Q: The target is a DUF3144 domain-containing protein from Cellvibrionaceae.

Target sequence: MTNRDEELFWNLVDQFIQQANTACEEIDPGVVSASLLNAAARFNAFVVATSSLDRKEYIEEMDSSLNYLTGRYREILRDNLEDYREHYKEYIRADEKE

Starting minibinder sequence: DSELSLEYLAKLFGEGGEEILRELLERAKSSGDKEYAERLLRKLSIVYYFDLSEASKDEEVRKALEAIAKVKEALKEILAQ

Computed backbone of the complex, before any changes:
Amino acid sequence: MTNRDEELFWNLVDQFIQQANTACEEIDPGVVSASLLNAAARFNAFVVATSSLDRKEYIEEMDSSLNYLTGRYREILRDNLEDYREHYKEYIRADEKE
Amino acid sequence: DSELSLEYLAKLFGEGGEEILRELLERAKSSGDKEYAERLLRKLSIVYYFDLSEASKDEEVRKALEAIAKVKEALKEILAQ
Repeated sequence: MTNRDEELFWNLVDQFIQQANTACEEIDPGVVSASLLNAAARFNAFVVATSSLDRKEYIEEMDSSLNYLTGRYREILRDNLEDYREHYKEYIRADEKE
Repeated sequence: DSELSLEYLAKLFGEGGEEILRELLERAKSSGDKEYAERLLRKLSIVYYFDLSEASKDEEVRKALEAIAKVKEALKEILAQ
């Protein structure tokens, strides 16, 4: 059951990254990176809002939603920064030095 | 409702999480409250998908995800009635 969900999840992550890489051909990666973060925050707020019974519940749970989502983002970012630390030359070397 | 806050539901991945999950499902079943069941399903889906990346790294997270997936299916059955 979770295997199909995991495959869908990682495939979608890859599709977003592919779009970002394509954008970087013409756009500063810093802009692309910041735009992705903004888009994610916007869509995550939408998902939280639609999971709430009404405006009152959404407001009462906003701090919990914020704490949860930023905590998960912190862990995800940490794991990815560590992965780049471990494999820096492999991930970065080939395209920069031809 | 603190029972449906994301911080509370994050406890499903920790000690006692199976008991919490069982109690939430039983409440949905016994109450017949479809609004509760729908909100529970949607909020469970948030914590479920945000922990999917950990499934290959942590067996206890994988077990929790599998249990949550079963409850999500049960909630979908309730909502289809």

A: All structures and outcomes here are computed predictions, not experimental measurements.

Q: The first trial is K43R. In helix 3 of the binder, Lys43 touches the target's Ser51 and forms salt bridges with its Glu57 and Glu61. Could this mutation weaken the predicted interaction?

A: Unlikely; it should stay similar. Arg43 keeps those contacts and adds hydrogen bonds to target Ser51 and Ser52, while binder Arg62 gains one to target Thr2. Either positive side chain seems to suit this acidic patch. The starting design remains the parent, the best design so far, on which the next trial builds.

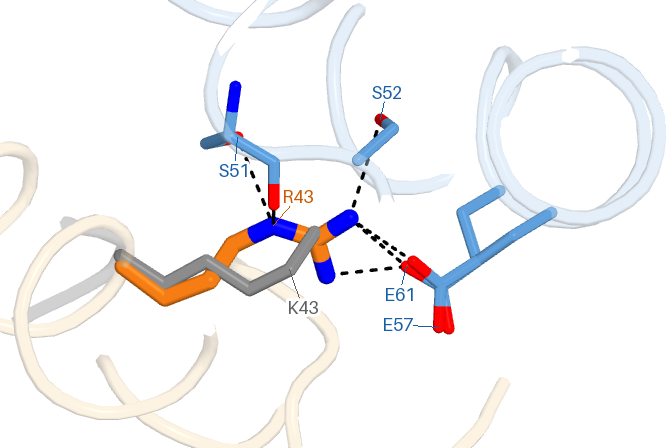
K43R beside target Ser51, Ser52, Glu57 and Glu61, with the old side chain gray, the new one orange and target residues blue. Only one of the repeated predictions is pictured each time, with dashes for its possible hydrogen bonds; the discussion ignores those that don't recur across predictions.

Q: Binder Leu52, in helix 3, rests against target Asp5, Glu6 and Phe9, and Ala69, in helix 4, meets target Met1. If the binder carried L52R and A69L, would its predicted binding get stronger?

A: No, it is predicted to weaken, and the pair is dropped. The binder cannot be placed reliably on the target, so no contacts explain the loss or single out either mutation.

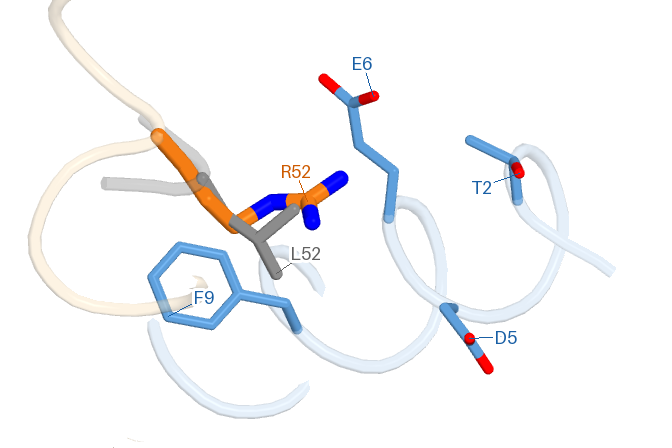
L52R with target Thr2, Asp5, Glu6 and Phe9.

Q: In helix 3, binder Val47 leans on target Tyr68, and Ala55 grazes target Glu6. What would you expect from V47A with A55S?

A: Expect weaker binding, so the parent stays. Ser55 hydrogen-bonds to Glu6, but Ala47 hardly reaches Tyr68, and binder Glu7 loses a hydrogen bond to target Ser64. Poorer packing against the tyrosine ring is a plausible cause, though the mutations are not separated.

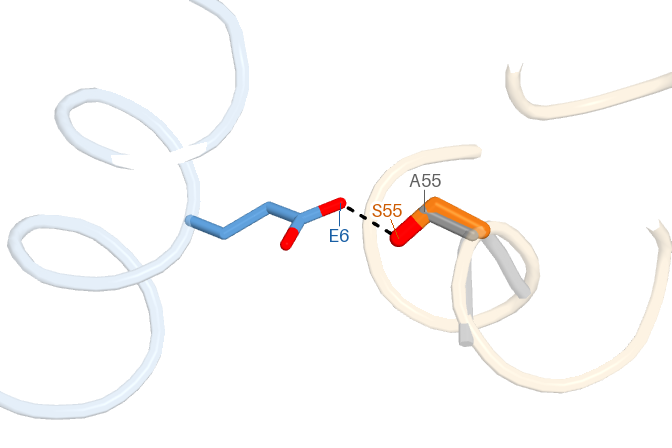
A55S next to target Glu6.

Q: Binder Phe50, in helix 3, nestles against target Tyr68, Leu69 and Arg72, and its backbone hydrogen-bonds to that arginine. Would F50L be expected to bind more weakly than the parent, or more strongly?

A: Far more weakly, by the prediction, so Phe50 stays. No dependable bound arrangement emerges to show why. Leucine may be too small to fill the space that the aromatic ring occupies.

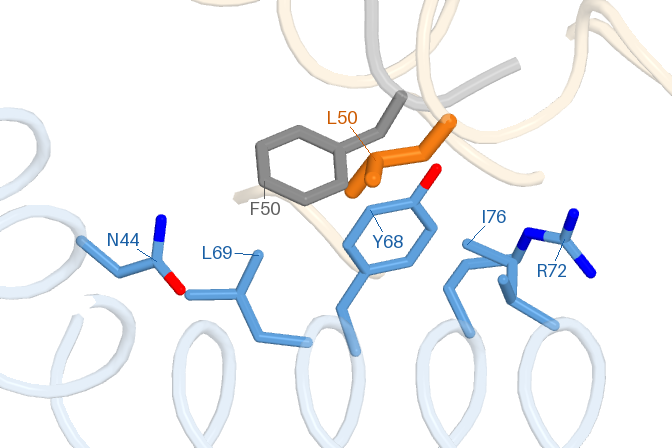
F50L among target Asn44, Tyr68, Leu69, Arg72 and Ile76.

Q: Binder Arg42, in helix 3, hydrogen-bonds to the backbone of target Thr50 and touches the adjacent Ser51. Binder Glu66, in helix 4, just brushes target Thr2. True or false: R42K with E66Y would outperform the parent in predicted binding.

A: True, and this variant becomes the parent. Lys42 makes the same contacts as arginine, Tyr66 still only brushes Thr2, and binder Ser2 now touches target Glu61. These small differences do not clearly explain the gain, and neither mutation can take the credit alone.

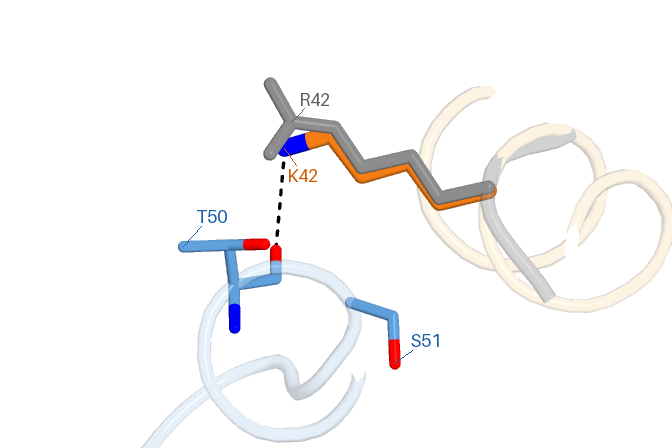
R42K alongside target Thr50 and Ser51.

Q: Binder Glu35, in helix 3, lies against Leu53 in a target loop. What does E35D do to predicted affinity?

A: It leaves it about the same, and the parent is unchanged. The shorter Asp35 has no lasting contact with the target, which suggests that reaching Leu53 from here contributes little.

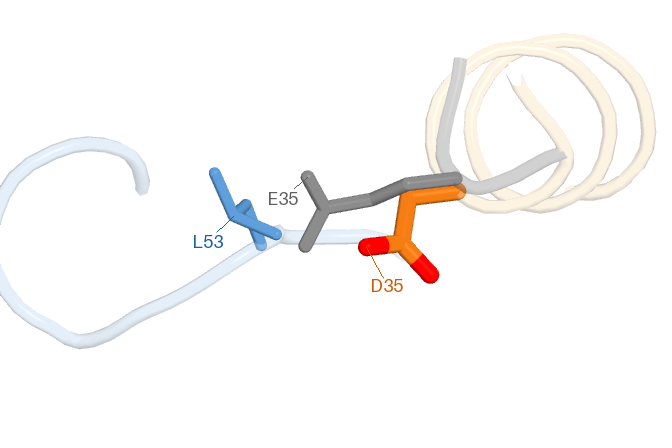
E35D near target Leu53.

Q: Back at binder Leu52, which contacts target Asp5, Glu6 and Phe9, could L52M weaken the modelled interaction?

A: Unlikely; it should strengthen it, and L52M joins the parent. Met52 lies against Glu6 and Phe9. Elsewhere, hydrogen bonds appear from binder Ser5 to target Ser64 and from binder Tyr49 to target Asp5. Flexible, unbranched methionine may fit this surface better and let its neighbours settle.

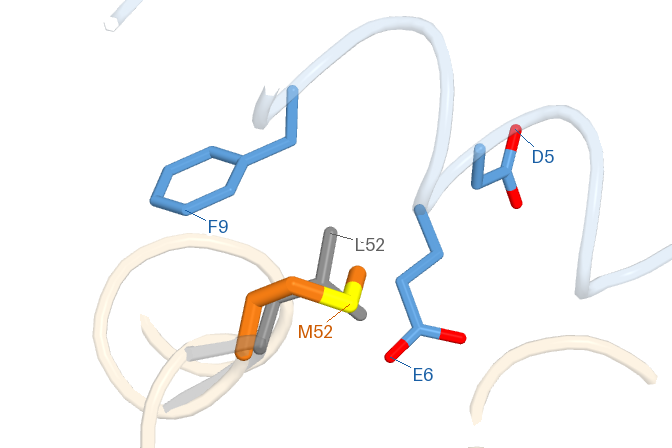
L52M with target Asp5, Glu6 and Phe9.

Q: Binder Leu4, in a loop, skims target Glu61, while Leu6, in helix 1, sits against target Ser65 and Tyr68. If the binder carried L4F and L6F, would its computed binding get stronger?

A: No, it is expected to weaken, and neither is kept. Phe4 only skims target Glu57 and Glu61. Phe6 keeps the leucine's contacts, reaches target Val48 and makes a backbone hydrogen bond to target Ser64. Binder Lys43 gains a hydrogen bond to target Ser51, but binder Ser5 and Glu7 each lose one to Ser64. The added bulk may disturb that polar network.

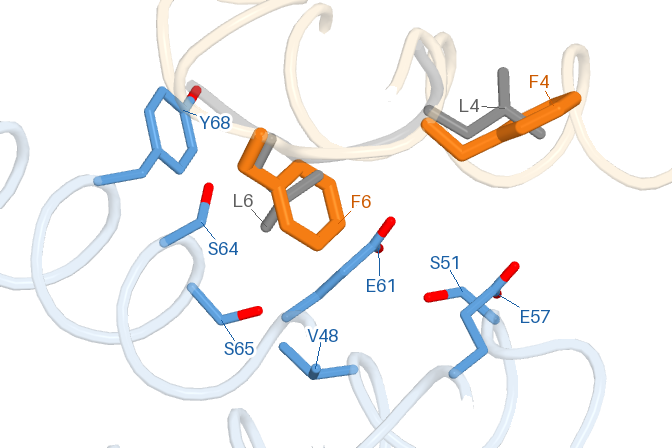
L6F and L4F with target Val48, Ser51, Glu57, Glu61, Ser64, Ser65 and Tyr68.

Q: In helix 3, binder Glu35 touches target Leu53, and Asp51 lies against target Arg72 in a salt bridge. What would you expect from E35L with D51W?

A: Expect weaker binding, probably, so the parent stands. Leu35 has no steady partner. Trp51 still touches Arg72 but cannot pair with its charge, and a new backbone hydrogen bond from binder Val47 to target Tyr68 does not compensate. Since E35D gives up Leu53 harmlessly, the missing salt bridge is the likelier cause, though it is not isolated.

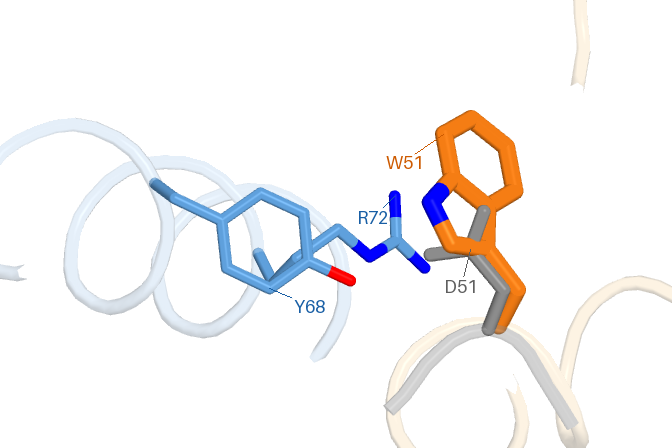
D51W beside target Tyr68 and Arg72.

Q: Binder Tyr48, in helix 3, both touches and hydrogen-bonds to target Asp5. Would predicted binding with Y48L be weaker than the parent's, or stronger?

A: Much weaker, most likely, so Tyr48 stays. Leu48 makes no persistent target contact, and binder Lys43 loses its salt bridge to target Glu57. Leucine lacks tyrosine's reach and hydroxyl group, which probably leaves it unable to engage Asp5.

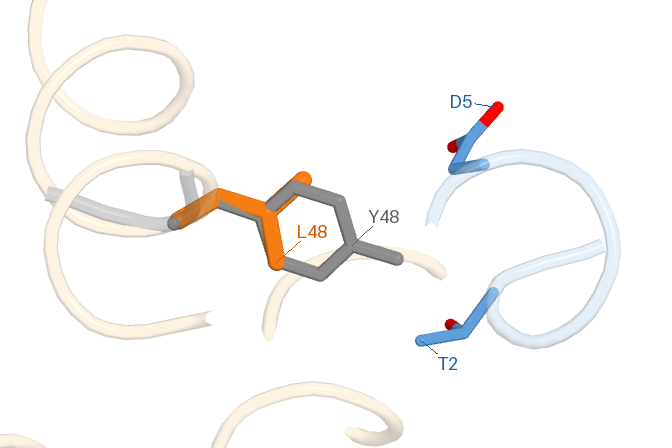
Y48L near target Thr2 and Asp5.

Q: Binder Asp51 is still paired with target Arg72. True or false: D51E would be expected to outperform the parent in binding.

A: True, it is predicted to, and it is carried forward. Glu51 keeps the packing and salt bridge with Arg72 and adds a hydrogen bond to target Tyr68. Binder Glu54 now rests against Arg72 too, although binder Glu7 loses its hydrogen bond to target Asn67. The extra methylene probably lets the acid reach Tyr68 without giving up the arginine.

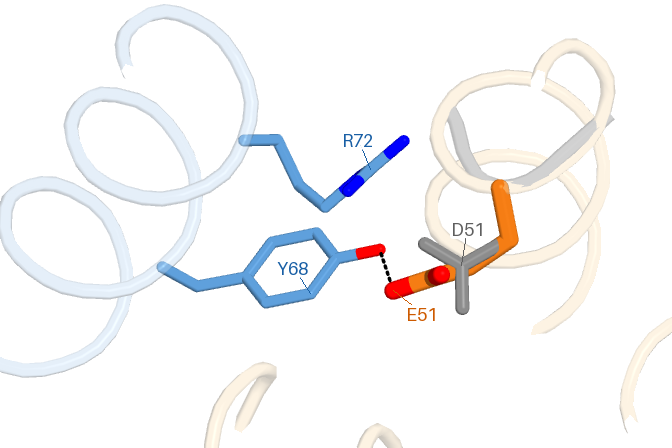
D51E beside target Tyr68 and Arg72.

Q: In this parent, binder Met52 contacts target Asp5, Glu6 and Phe9. What does M52Y do to predicted affinity?

A: It reduces it sharply, so Met52 stays. Tyr52 touches the same residues, but binder Tyr48 loses its packing and hydrogen bond with Asp5, and binder Glu7 loses a hydrogen bond to target Ser64. The rigid ring may crowd Tyr48 away in a manner that leucine and methionine do not.

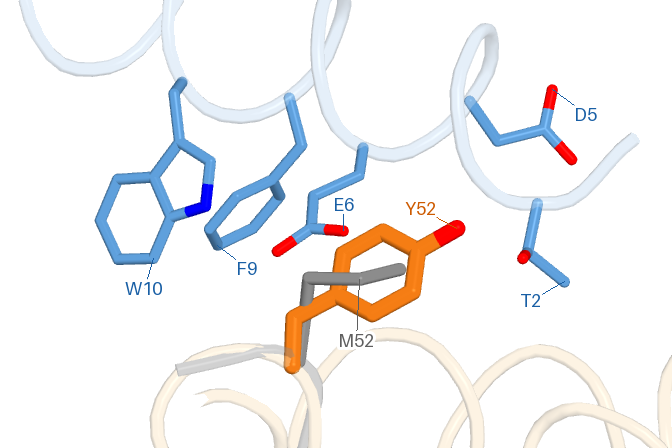
M52Y among target Thr2, Asp5, Glu6, Phe9 and Trp10.

Q: Binder Ser56 sits in a loop with no regular partner on the target. Could S56R weaken the predicted interaction?

A: Unlikely; it should stay similar, and the parent is retained. Arg56 lies against target Trp10, while binder Glu54 loses its packing with target Arg72. Arginine often pairs well with aromatic rings, but any benefit here seems small or offset.

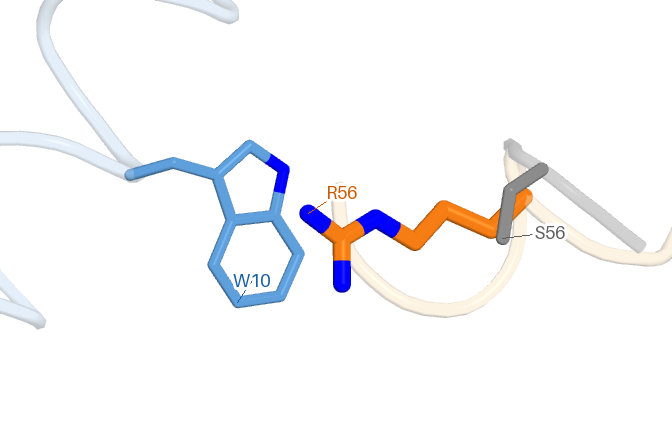
S56R next to target Trp10.

Q: Binder Glu54, in helix 3, touches and salt-bridges target Arg72 but sits near the like charge of target Asp79. If the binder carried E54K, plus S56R at the unengaged loop serine, would predicted binding get stronger?

A: No, it should stay about the same, so neither is adopted. Lys54 still touches Arg72, now a like charge, and forms a salt bridge with target Glu75. Arg56 meets target Trp10, and binder Ser53 gains a hydrogen bond to Arg72. With mixed target charges nearby, position 54 seems to exchange one attraction and repulsion for another.

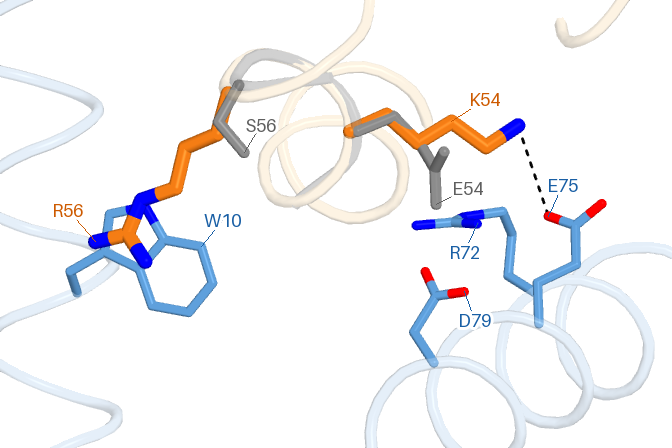
E54K and S56R with target Trp10, Arg72, Glu75 and Asp79.

Q: What would you expect from combining E35D and S56R, where binder Glu35 touches target Leu53 and binder Ser56 has no stable contact?

A: Expect roughly unchanged binding, with the same parent going forward. Asp35 lets go of Leu53, Arg56 reaches target Trp10, and binder Glu54 loses its packing with target Arg72. Each mutation is about neutral alone, and combining them reveals no hidden benefit.

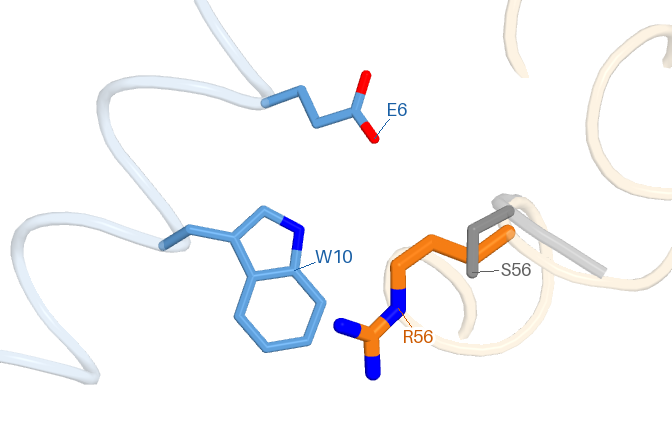
S56R with target Glu6 and Trp10.

Q: Binder Val47 rests against target Tyr68. Would V47F be predicted to bind more weakly than the parent, or more strongly?

A: Far more weakly, most likely, so Val47 stays. Phe47 still meets Tyr68, but binder Phe50 and Glu54 lose their packing with target Arg72, and Phe50 picks up target Asn44. Binder Glu7 trades a hydrogen bond to target Ser64 for one to target Asn67, and the backbone of binder Leu6 bonds to Ser64. The large ring probably forces its neighbours into a poorer fit.

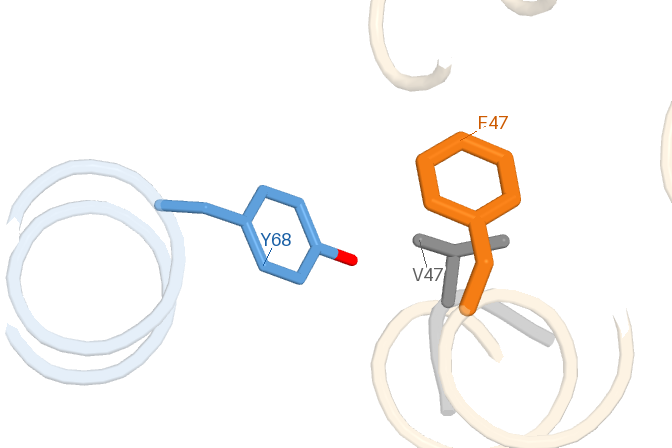
V47F against target Tyr68.

Q: Binder Lys11, in helix 1, has no consistent target contact, and Ser53, in helix 3, touches target Trp10. True or false: K11S with S53D would beat the parent in predicted binding.

A: False, it is expected to underperform and is set aside. Ser11 is likewise unengaged. Asp53 touches target Trp10 and Ile76 but lies near target Asp79, and binder Glu54 loses its packing and salt bridge with target Arg72. Repulsion between acids is a reasonable explanation, though K11S could contribute.

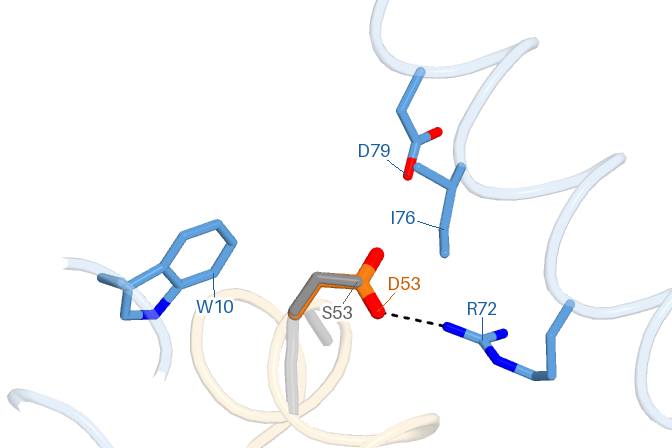
S53D among target Trp10, Arg72, Ile76 and Asp79.

Q: Binder Tyr48 holds target Asp5 through packing and a hydrogen bond. What does Y48R do to predicted affinity?

A: It reduces it, so the parent stays. Arg48 forms a salt bridge with Asp5, and the backbone of binder Val47 hydrogen-bonds to target Tyr68. However, binder Lys43 and Arg62 lose their salt bridges to target Glu57 and Glu6, respectively. Engaging Asp5 may explain why arginine seems less damaging than leucine, but charge apparently cannot replace the tyrosine's fit.

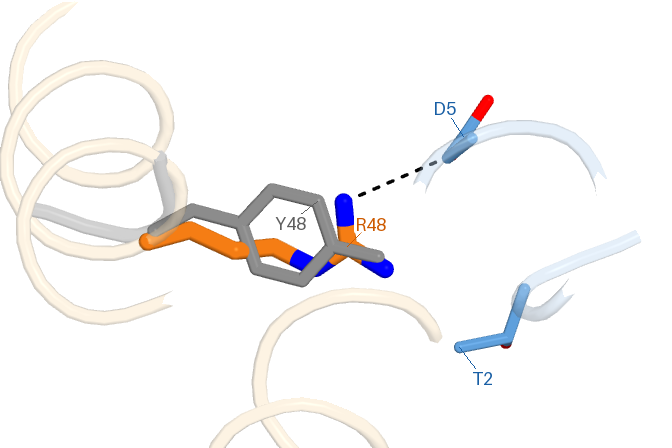
Y48R near target Thr2 and Asp5.

Q: Which design is best overall?

A: The one carrying R42K, D51E, L52M and E66Y. It is predicted to bind far better than the starting design, and its interface is modelled with confidence.

Final sequence: DSELSLEYLAKLFGEGGEEILRELLERAKSSGDKEYAERLLKKLSIVYYFEMSEASKDEEVRKALYAIAKVKEALKEILAQ

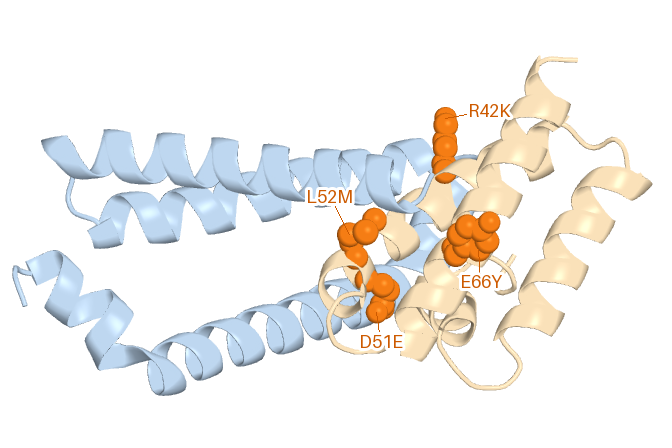
The whole final complex, with the target pale blue, the binder pale orange and the side chains that differ from the start as orange spheres.

Q: What does this target want from a binder?

A: The predictions favor a closely fitted helix 3. Around target Tyr68 and Arg72, that means a compact valine at binder position 47, an aromatic phenylalanine at 50 and a glutamate at 51 long enough to reach both. Against target Asp5, Glu6 and Phe9, they favor tyrosine's ring and hydroxyl at 48 and a flexible methionine at 52.

In support, binder Ser5 and Glu7 hydrogen-bond to target Ser64, and either lysine or arginine at 43 complements target Glu57 and Glu61. Binder Lys42 and Tyr66 are favored together, with their separate effects unknown, while positions 35, 54 and 56 tolerate some change without gain.

The predictions argue most strongly against large rings at 47 or 52 and leucine at 48 or 50, and also against arginine at 48. Paired mutations suggest, less certainly, avoiding extra bulk at 4 and 6, alanine at 47, loss of the acid at 51, arginine at 52 and an acid at 53. A new contact seems worth having only when the surrounding fit survives.